How does a small protein grip a surface that is part oil and part water? The target, a YchJ-like middle NTF2-like domain-containing protein from Alteromonadaceae, offers aromatic and aliphatic side chains on its strands, bordered by loops rich in charged and polar groups. A partner has to cover the first kind without depriving the second of hydrogen bonds.

Target sequence: MQCPCRSGQLYSTCCGRFIQQSEIPSCPQSLMRSRYTAFALADGQYLFHSWHESTRPDLGSLDLTDDPQHWIGLQILGHKLSDEQHGEVEFIAYSCVGGALYQLRERSDFLCEQGKWYYVSGDIHPQSGKIKNAANLPCPCLSGKKFKKCCARLD

Starting minibinder, 94 residues: RRLRLARIFHRPLADGVEYILLLDDEDDEDGTVVVKVRVLSLAARSQVREIVEAVRERGSFASEDEARAFLEELLRSLGIDDFSIEILTSSSSQ

Predicted starting complex, target first:
């Protein structure tokens, strides 16, 4: 299975390592990718345990199986470490609705405690919304096709 | 002007649920209004489907003020008194 995070790797060699707990994410970016994948797989256990206690919802609120979000791609825009214990990742999650391409742009904060990174919170960027002239852009699903010939046709 | 619902997302918070509405501005082909709704209620999880369906059924609004008024009325009708609505605007979207 291709990894839902759209790294171009198989799930088992990408986010599966972290979700199945054979490895621990080494940086905020790899943690963010794994949490995106966990949302796509409705893995509430992974979301709960990768969430910093100060902002973590209860486990019962992480049952996402009734409202699947149809994200078609993920793009990391940037990341930075302000120190060894604080990190940020800015990313875009892509969605296709009615043949149009939409972006949800977010900046997420992460804390490292005892060698393990945790998600803290995220802020939605005001520039989220419809992407103009998306038809000839490379499809965010990374199929190698243009959006108009790929995900736009499946809607 | 007319604001049409393109997508509604939700995610859990420690003390409730956050909803993000993407409203396309039909008078500005490039304009999207982002509405952030935070519902601070222990019962918030059980109301997610009902809120999402109500917003989708409404589908559009004449203005940001109308969208806010609808959301406030909807949430209060469900017994939700502890919420916030923030409208995020981009000053560079012209």
């Amino acid at each position: 299975m291709q990894c839902p995070c759209r790294s171009g790797q198989l799930y088992s060699t990408c986010c599966g390592r972290f979700i199945q707990q054979s490895e621990i994410p080494s940086c905020p970016q790899s943690l963010m990718r794994s949490r995106y994948t966990a949302f796509a797989l409705a893995d509430g256990q992974y979301l709960f345990h990768s969430w910093h206690e100060s902002t973590r919802p209860d486990l019962g609120s992480l049952d996402l199986t009734d409202d699947p979000q149809h994200w078609i791609g993920l793009q990391i825009l940037g990341h930075k470490l302000s120190d060894e214990q604080h990190g940020e990742v800015e990313f875009i999650a892509y969605s296709c609705v009615g043949g149009a391409l939409y972006q949800l742009r977010e900046r997420s904060d992460f804390l490292c405690e005892q060698g393990k990174w945790y998600y803290v919170s995220g802020d939605i960027h005001p520039q989220s919304g419809k992407i103009k002239n998306a038809a000839n852009l490379p499809c965010p699903c990374l199929s190698g096709k243009k959006f108009k010939k790929c995900c736009a046709r499946l809607d | 002007r007319r604001l049409r619902l393109a997508r509604i997302f939700h995610r859990p918070l420690a003390d409730g649920v956050e909803y993000i509405l993407l409203l396309d501005d039909e008078d500005d082909e490039d304009g999207t209004v982002v509405v952030k709704v935070r519902v601070l209620s222990l019962a918030a999880r059980s109301q997610v489907r009902e809120i999402v369906e109500a917003v989708r059924e409404r589908g559009s609004f004449a203005s940001e003020d109308e969208a806010r008024a609808f959301l406030e009325e909807l949430l209060r009708s469900l017994g939700i008194d502890d919420f916030s609505i923030e409208i995020l605007t981009s000053s560079s979207s012209q």

All structures and changes in binding here are predictions, not measurements. Every substitution is made in the binder, on the best design so far, called the parent sequence.

## Round 1

What happens on changing arginine 7 to asparagine and alanine 14 to lysine?

Result: The pair is predicted to be very helpful and enters the parent sequence. In a binder loop, Ala14 rests only on the target's Thr55. Lys14 also lies along target Arg56 and hydrogen-bonds to the backbone of Glu53 and Ser54, whose carbonyls suit an amine. Asn7 keeps the first strand against target Val97. Lysine's reach is the likelier explanation, though it is not isolated.

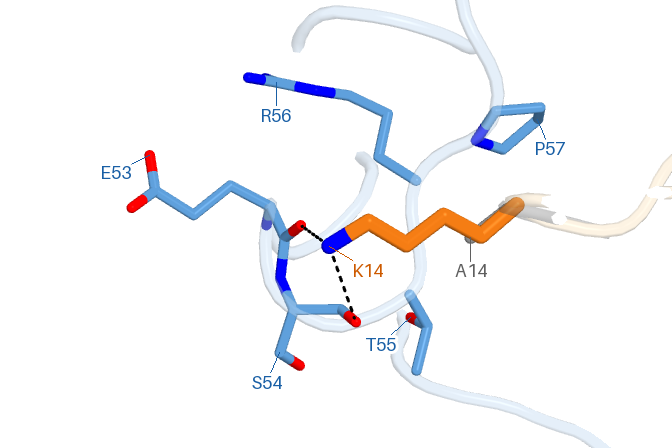
Alanine 14 to lysine beside target Glu53 to Pro57, with the old side chain gray, the new orange and target residues blue. Only one of the repeated predictions is pictured each time, with dashes for its possible hydrogen bonds; some don't hold up in repeat predictions, and the text doesn't count them.

## Round 2

What about histidine 10 to arginine, with glutamate 66 to aspartate?

Result: The model finds them harmless but no improvement, so the parent sequence stays. His10, on the first strand, has no steady partner, whereas Arg10 forms a salt bridge with target Asp66 and hydrogen-bonds to the Asp63 backbone. Exposed charges may gain little by trading water for each other. The binder's own position 66 stays off the interface.

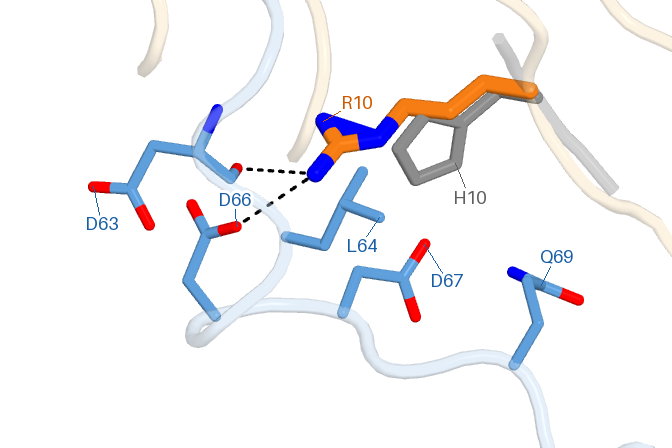
Histidine 10 to arginine near target Asp63, Asp66 and Asp67.

## Round 3

How does the binder take lysine 14 to leucine, isoleucine 20 to threonine and threonine 89 to tyrosine?

Result: It is far less likely to bind, by the model, and the set is dropped. No reliable placement emerges, so new contacts cannot be read. Leucine cannot make Lys14's hydrogen bonds, and threonine offers less nonpolar surface where the second strand meets target Ile124. Thr89 only grazes the target to begin with.

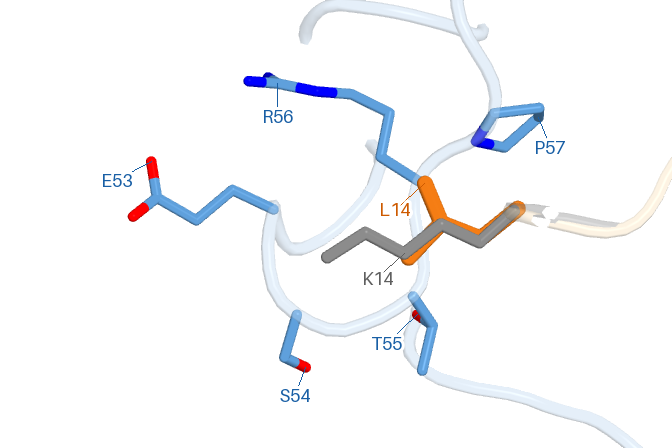
Lysine 14 to leucine, overlaid on the earlier pose, near target Glu53 to Pro57.

## Round 4

What follows from threonine 32 to asparagine and leucine 78 to phenylalanine?

Result: The combination is computed to be unfavorable and is not kept. Thr32, on the third strand, sits against target Gly129 and hydrogen-bonds to the Lys130 backbone; Asn32 merely brushes that loop. Binder Asp30 also loses its salt bridge to target Lys132. Helical position 78 makes no steady contact, but could act through the fold.

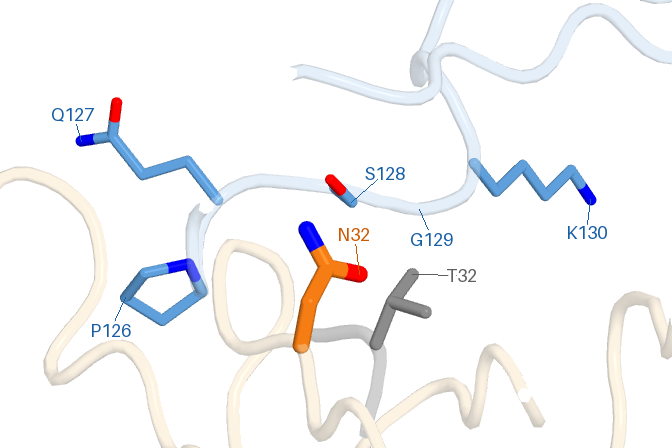
Threonine 32 to asparagine beside target Pro126 to Lys130.

## Round 5

And lysine 14 to alanine, threonine 32 to valine and isoleucine 80 to valine?

Result: These are predicted to be very harmful, and the parent sequence stands. Ala14 falls back to touching only target Thr55. Val32 packs against target Gly129 and Lys130 but has no hydroxyl for hydrogen bonding. Position 80 lies off the interface. Lost bonds to the target's backbone plausibly account for the drop.

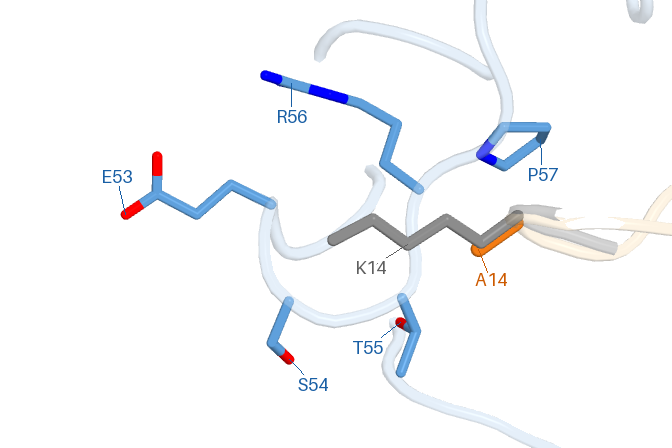
Lysine 14 to alanine beside target Glu53 to Pro57.

## Round 6

What comes of histidine 10 to arginine, glutamate 29 to proline and valine 48 to isoleucine?

Result: Predicted binding is about level, and nothing is adopted. Arg10 pairs with target Asp66 and Asp67, again without evident profit. Position 29 skims target Lys130 before and after, and position 48 has no steady partner.

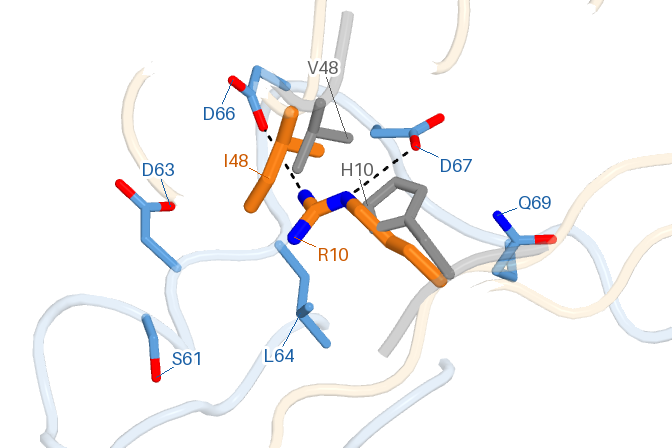
Histidine 10 to arginine and valine 48 to isoleucine near target Ser61, Asp63, Asp66 and Asp67.

## Round 7

Where do histidine 10 to arginine, aspartate 30 to asparagine and threonine 32 to asparagine lead?

Result: This variant is more likely to bind, by the model, and becomes the parent sequence. The changed residues do not show why: Arg10 has no steady contact, Asn30 gives up the salt bridge to target Lys132, and Asn32 retains Gly129 but loses the Lys130 hydrogen bond. Elsewhere, binder Ala6 gains a backbone hydrogen bond to target Tyr102 and Asn7 packs against it, hinting at a reseated first strand.

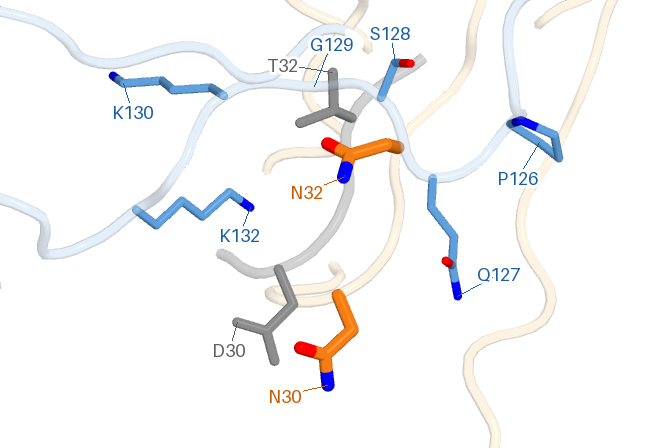
Threonine 32 to asparagine and aspartate 30 to asparagine near target Gly129, Lys130 and Lys132.

## Round 8

What do isoleucine 20 to tyrosine and valine 34 to serine do?

Result: They are computed to be strongly unfavorable and are discarded. Tyr20 still meets target Ile124, but Ser34 largely lets go of target Pro126 and Ser128, which Val34 covers from the third strand. A smaller, polar side chain probably leaves a gap, and tyrosine's bulk may add strain.

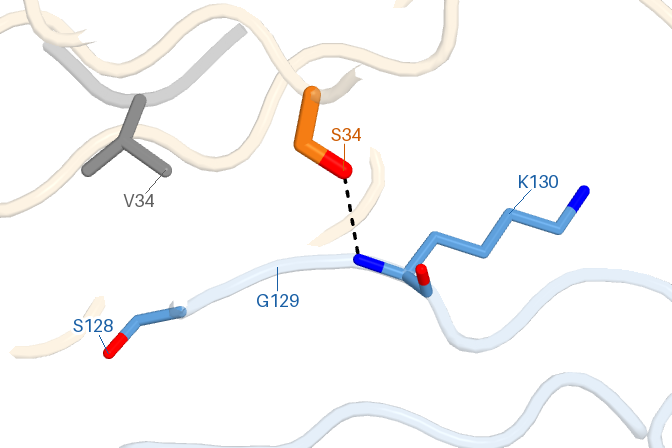
Valine 34 to serine, with the old binder overlaid on the new pose, near target Ser128 to Lys130.

## Round 9

How about phenylalanine 9 to arginine and leucine 13 to phenylalanine?

Result: The prediction is that they do great harm, so neither stays. Phe9 nestles among the target's Gln69, Trp71, Ser95 and Leu104. Arg9 hydrogen-bonds to Gln69 and still touches Trp71, but leaves Ser95 and Leu104. A charge seems a poor replacement for a ring in this largely nonpolar hollow. Position 13 only grazes target Pro57 either way.

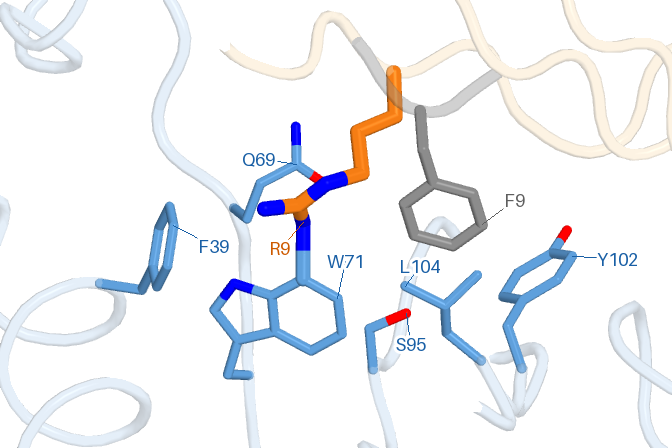
Phenylalanine 9 to arginine among target Gln69, Trp71, Ser95 and Leu104.

## Round 10

What is the effect of isoleucine 8 to valine and lysine 36 to isoleucine?

Result: The pair is computed to be favorable and joins the parent sequence. Val8 preserves a backbone hydrogen bond to target Gln69. On the third strand, Lys36 has no steady partner, while Ile36 packs against target Ile124; binder Ile20 now reaches target Leu104 too. A fuller hydrophobic cluster is a reasonable explanation, though the substitutions are not separated.

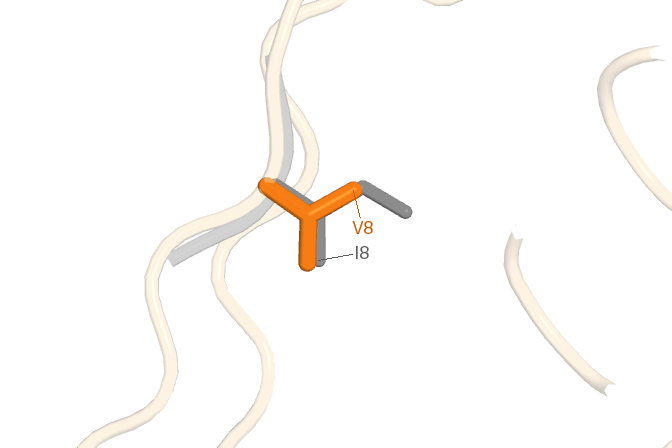
Isoleucine 8 to valine, with no target residue near enough to draw.

## Round 11

What if we change arginine 11 to tyrosine, lysine 14 to tyrosine and valine 34 to alanine?

Result: Binding becomes far less likely, by the model, and the parent sequence is retained. The variant finds no dependable docking position. In the parent, Arg11 forms a salt bridge with target Glu106, hydrogen-bonds to the Gly122 backbone and lies on Ile124. Tyrosine lacks the charge of Arg11 or Lys14, and alanine shortens the reach toward target Ser128. Any of these could contribute.

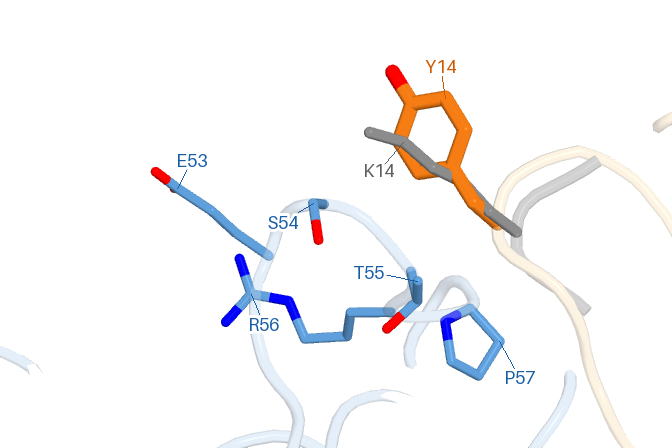
Lysine 14 to tyrosine near target Glu53 to Pro57.

## Round 12

How do aspartate 28 to threonine and serine 90 to alanine fare?

Result: They are predicted to be harmful and are set aside. Thr28 keeps a backbone hydrogen bond to target Lys132, and Ala90 sits closer than serine to target Pro126 and Gln127. The cost may lie elsewhere, as binder Leu22, Gly31 and Asn32 lose contacts with target Tyr102, Lys132 and Gly129, respectively.

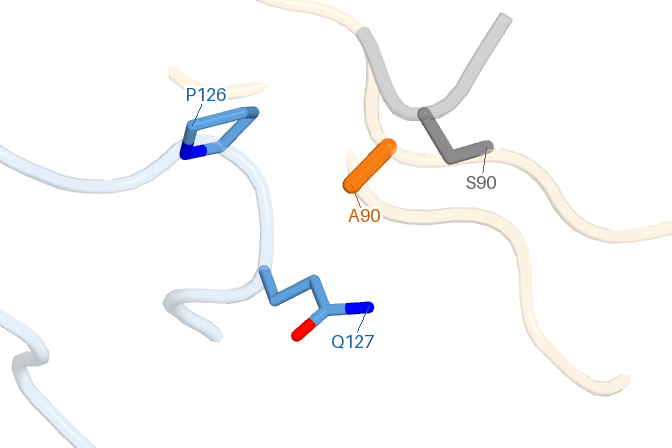
Serine 90 to alanine beside target Pro126 and Gln127.

## Round 13

What about proline 12 to valine, leucine 13 to isoleucine and glycine 31 to leucine?

Result: The model rates this trio unfavorable, and it goes no further. Pro12 fits among the target's Trp51, Pro57 and Leu62; Val12 exchanges Trp51 for Ser61. Leu31 loses glycine's backbone hydrogen bond to target Lys132, perhaps because the loop bends differently. Position 13 remains marginal.

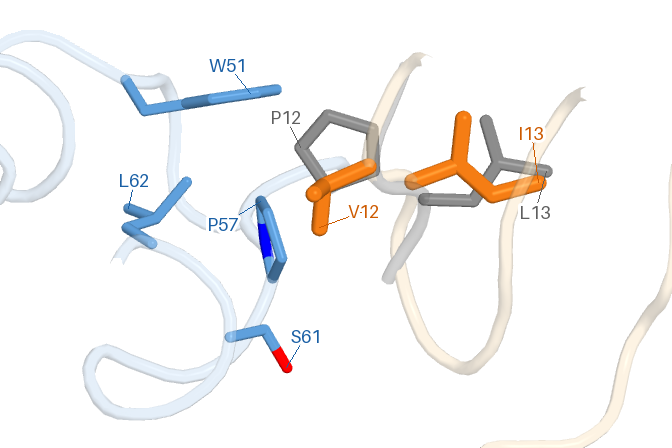
Proline 12 to valine and leucine 13 to isoleucine near target Trp51, Pro57, Ser61 and Leu62.

## Round 14

What changes with arginine 10 to lysine and aspartate 25 to glutamine?

Result: The variant is less likely to bind, by the model, and is not adopted. In the current parent sequence, Arg10 pairs with target Asp66; Lys10 does not, despite its charge. Gln25 loses aspartate's backbone hydrogen bond to target Lys132. Since arginine's salt bridges bring no clear gain in earlier rounds, position 25 may matter more.

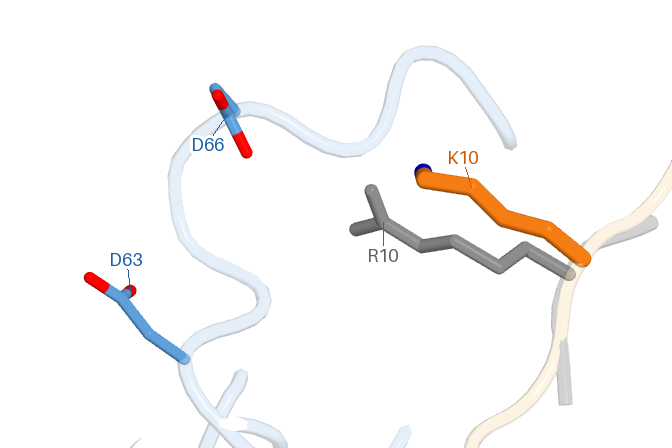
Arginine 10 to lysine near target Asp63 and Asp66.

## Round 15

What results from asparagine 7 to aspartate, leucine 13 to arginine and isoleucine 20 to phenylalanine?

Result: A strongly unfavorable change is computed, leaving the parent sequence in place. Asp7 loses asparagine's hydrogen bond to target Gln69 and its packing on Tyr102, and binder Ala6 and Val8 lose their backbone bonds, suggesting a loosened first strand. Phe20 keeps target Ile124 but misses Leu104. Arg13 scarcely reaches the target.

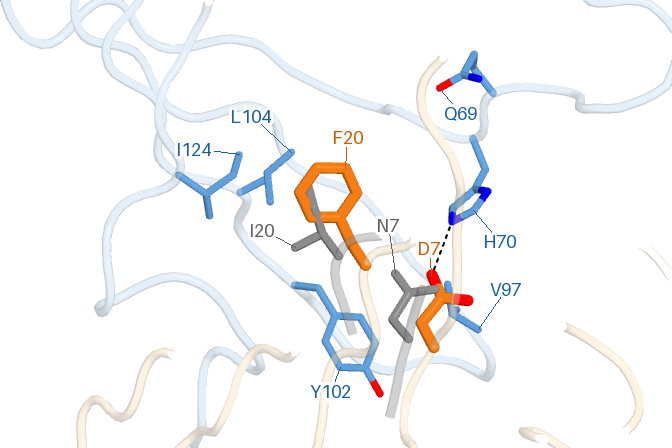
Asparagine 7 to aspartate and isoleucine 20 to phenylalanine near target Gln69, Tyr102, Leu104 and Ile124.

## Round 16

And proline 12 to aspartate, with isoleucine 36 to valine?

Result: Together they are predicted to be very harmful and are rejected. Asp12 touches target Pro57 and Ser61 but abandons Trp51 and Leu62, a nonpolar patch ill suited to a carboxylate. The shorter Val36 no longer reaches target Ile124. Both losses may count.

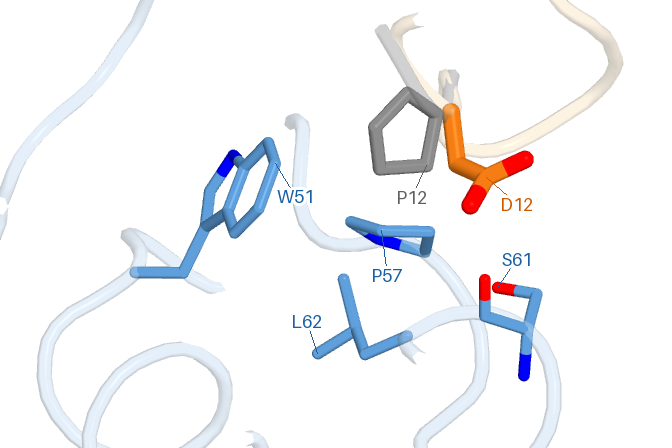
Proline 12 to aspartate near target Trp51, Pro57, Ser61 and Leu62.

## Round 17

What do we get from glutamate 29 to alanine and leucine 88 to proline?

Result: The pair is computed to be unfavorable and is not carried forward. Contacts offer no explanation, since position 29 still grazes target Lys132 and position 88 still packs on target Pro126. Proline, lacking a backbone NH, may disturb the binder's fourth strand.

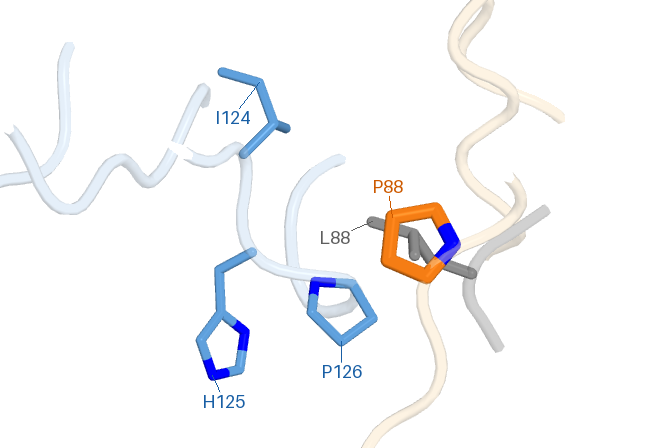
Leucine 88 to proline beside target Ile124, His125 and Pro126.

## What does this target want?

The best design comes from round 10 and carries the substitutions of rounds 1, 7 and 10. It is predicted to be far more likely to bind than the start, with a confidently modelled interface.

Final sequence: RRLRLANVFRRPLKDGVEYILLLDDEDDENGNVVVIVRVLSLAARSQVREIVEAVRERGSFASEDEARAFLEELLRSLGIDDFSIEILTSSSSQ

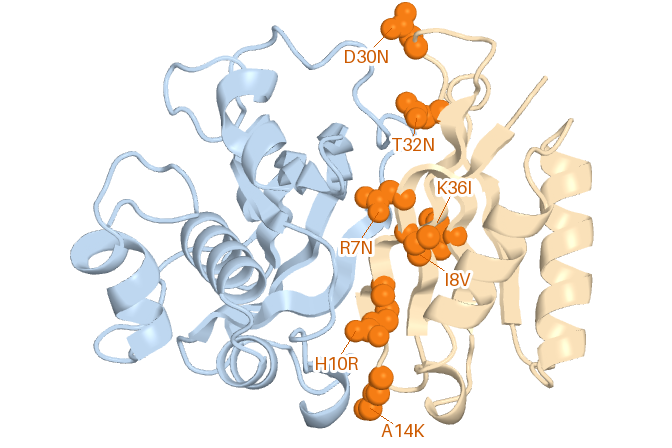
The final complex, with the target pale blue, the binder pale orange and side chains that differ from the start as orange spheres.

Because the substitutions come in groups, each position's role is an inference. The predictions favor a nonpolar center: binder Phe9 against target Trp71 and Leu104, Pro12 against Trp51, Pro57 and Leu62, and the branched Ile20 and Ile36 around Ile124, with Val34 beside Ser128.

Around that center, they favor well-placed polar groups: binder Lys14 reaching the backbone at target Glu53, Arg11 paired with Glu106, and neutral Asn7 at Gln69. Backbone hydrogen bonds to target Gln69, Tyr102 and Lys132 appear worth preserving, while extra salt bridges from binder position 10 offer little by themselves.

They disfavor designs that put a charge at binder position 9 or 12, an acid at 7, a ring at 20, a smaller side chain at 34, or proline at 88, and those that give up the lysine at 14.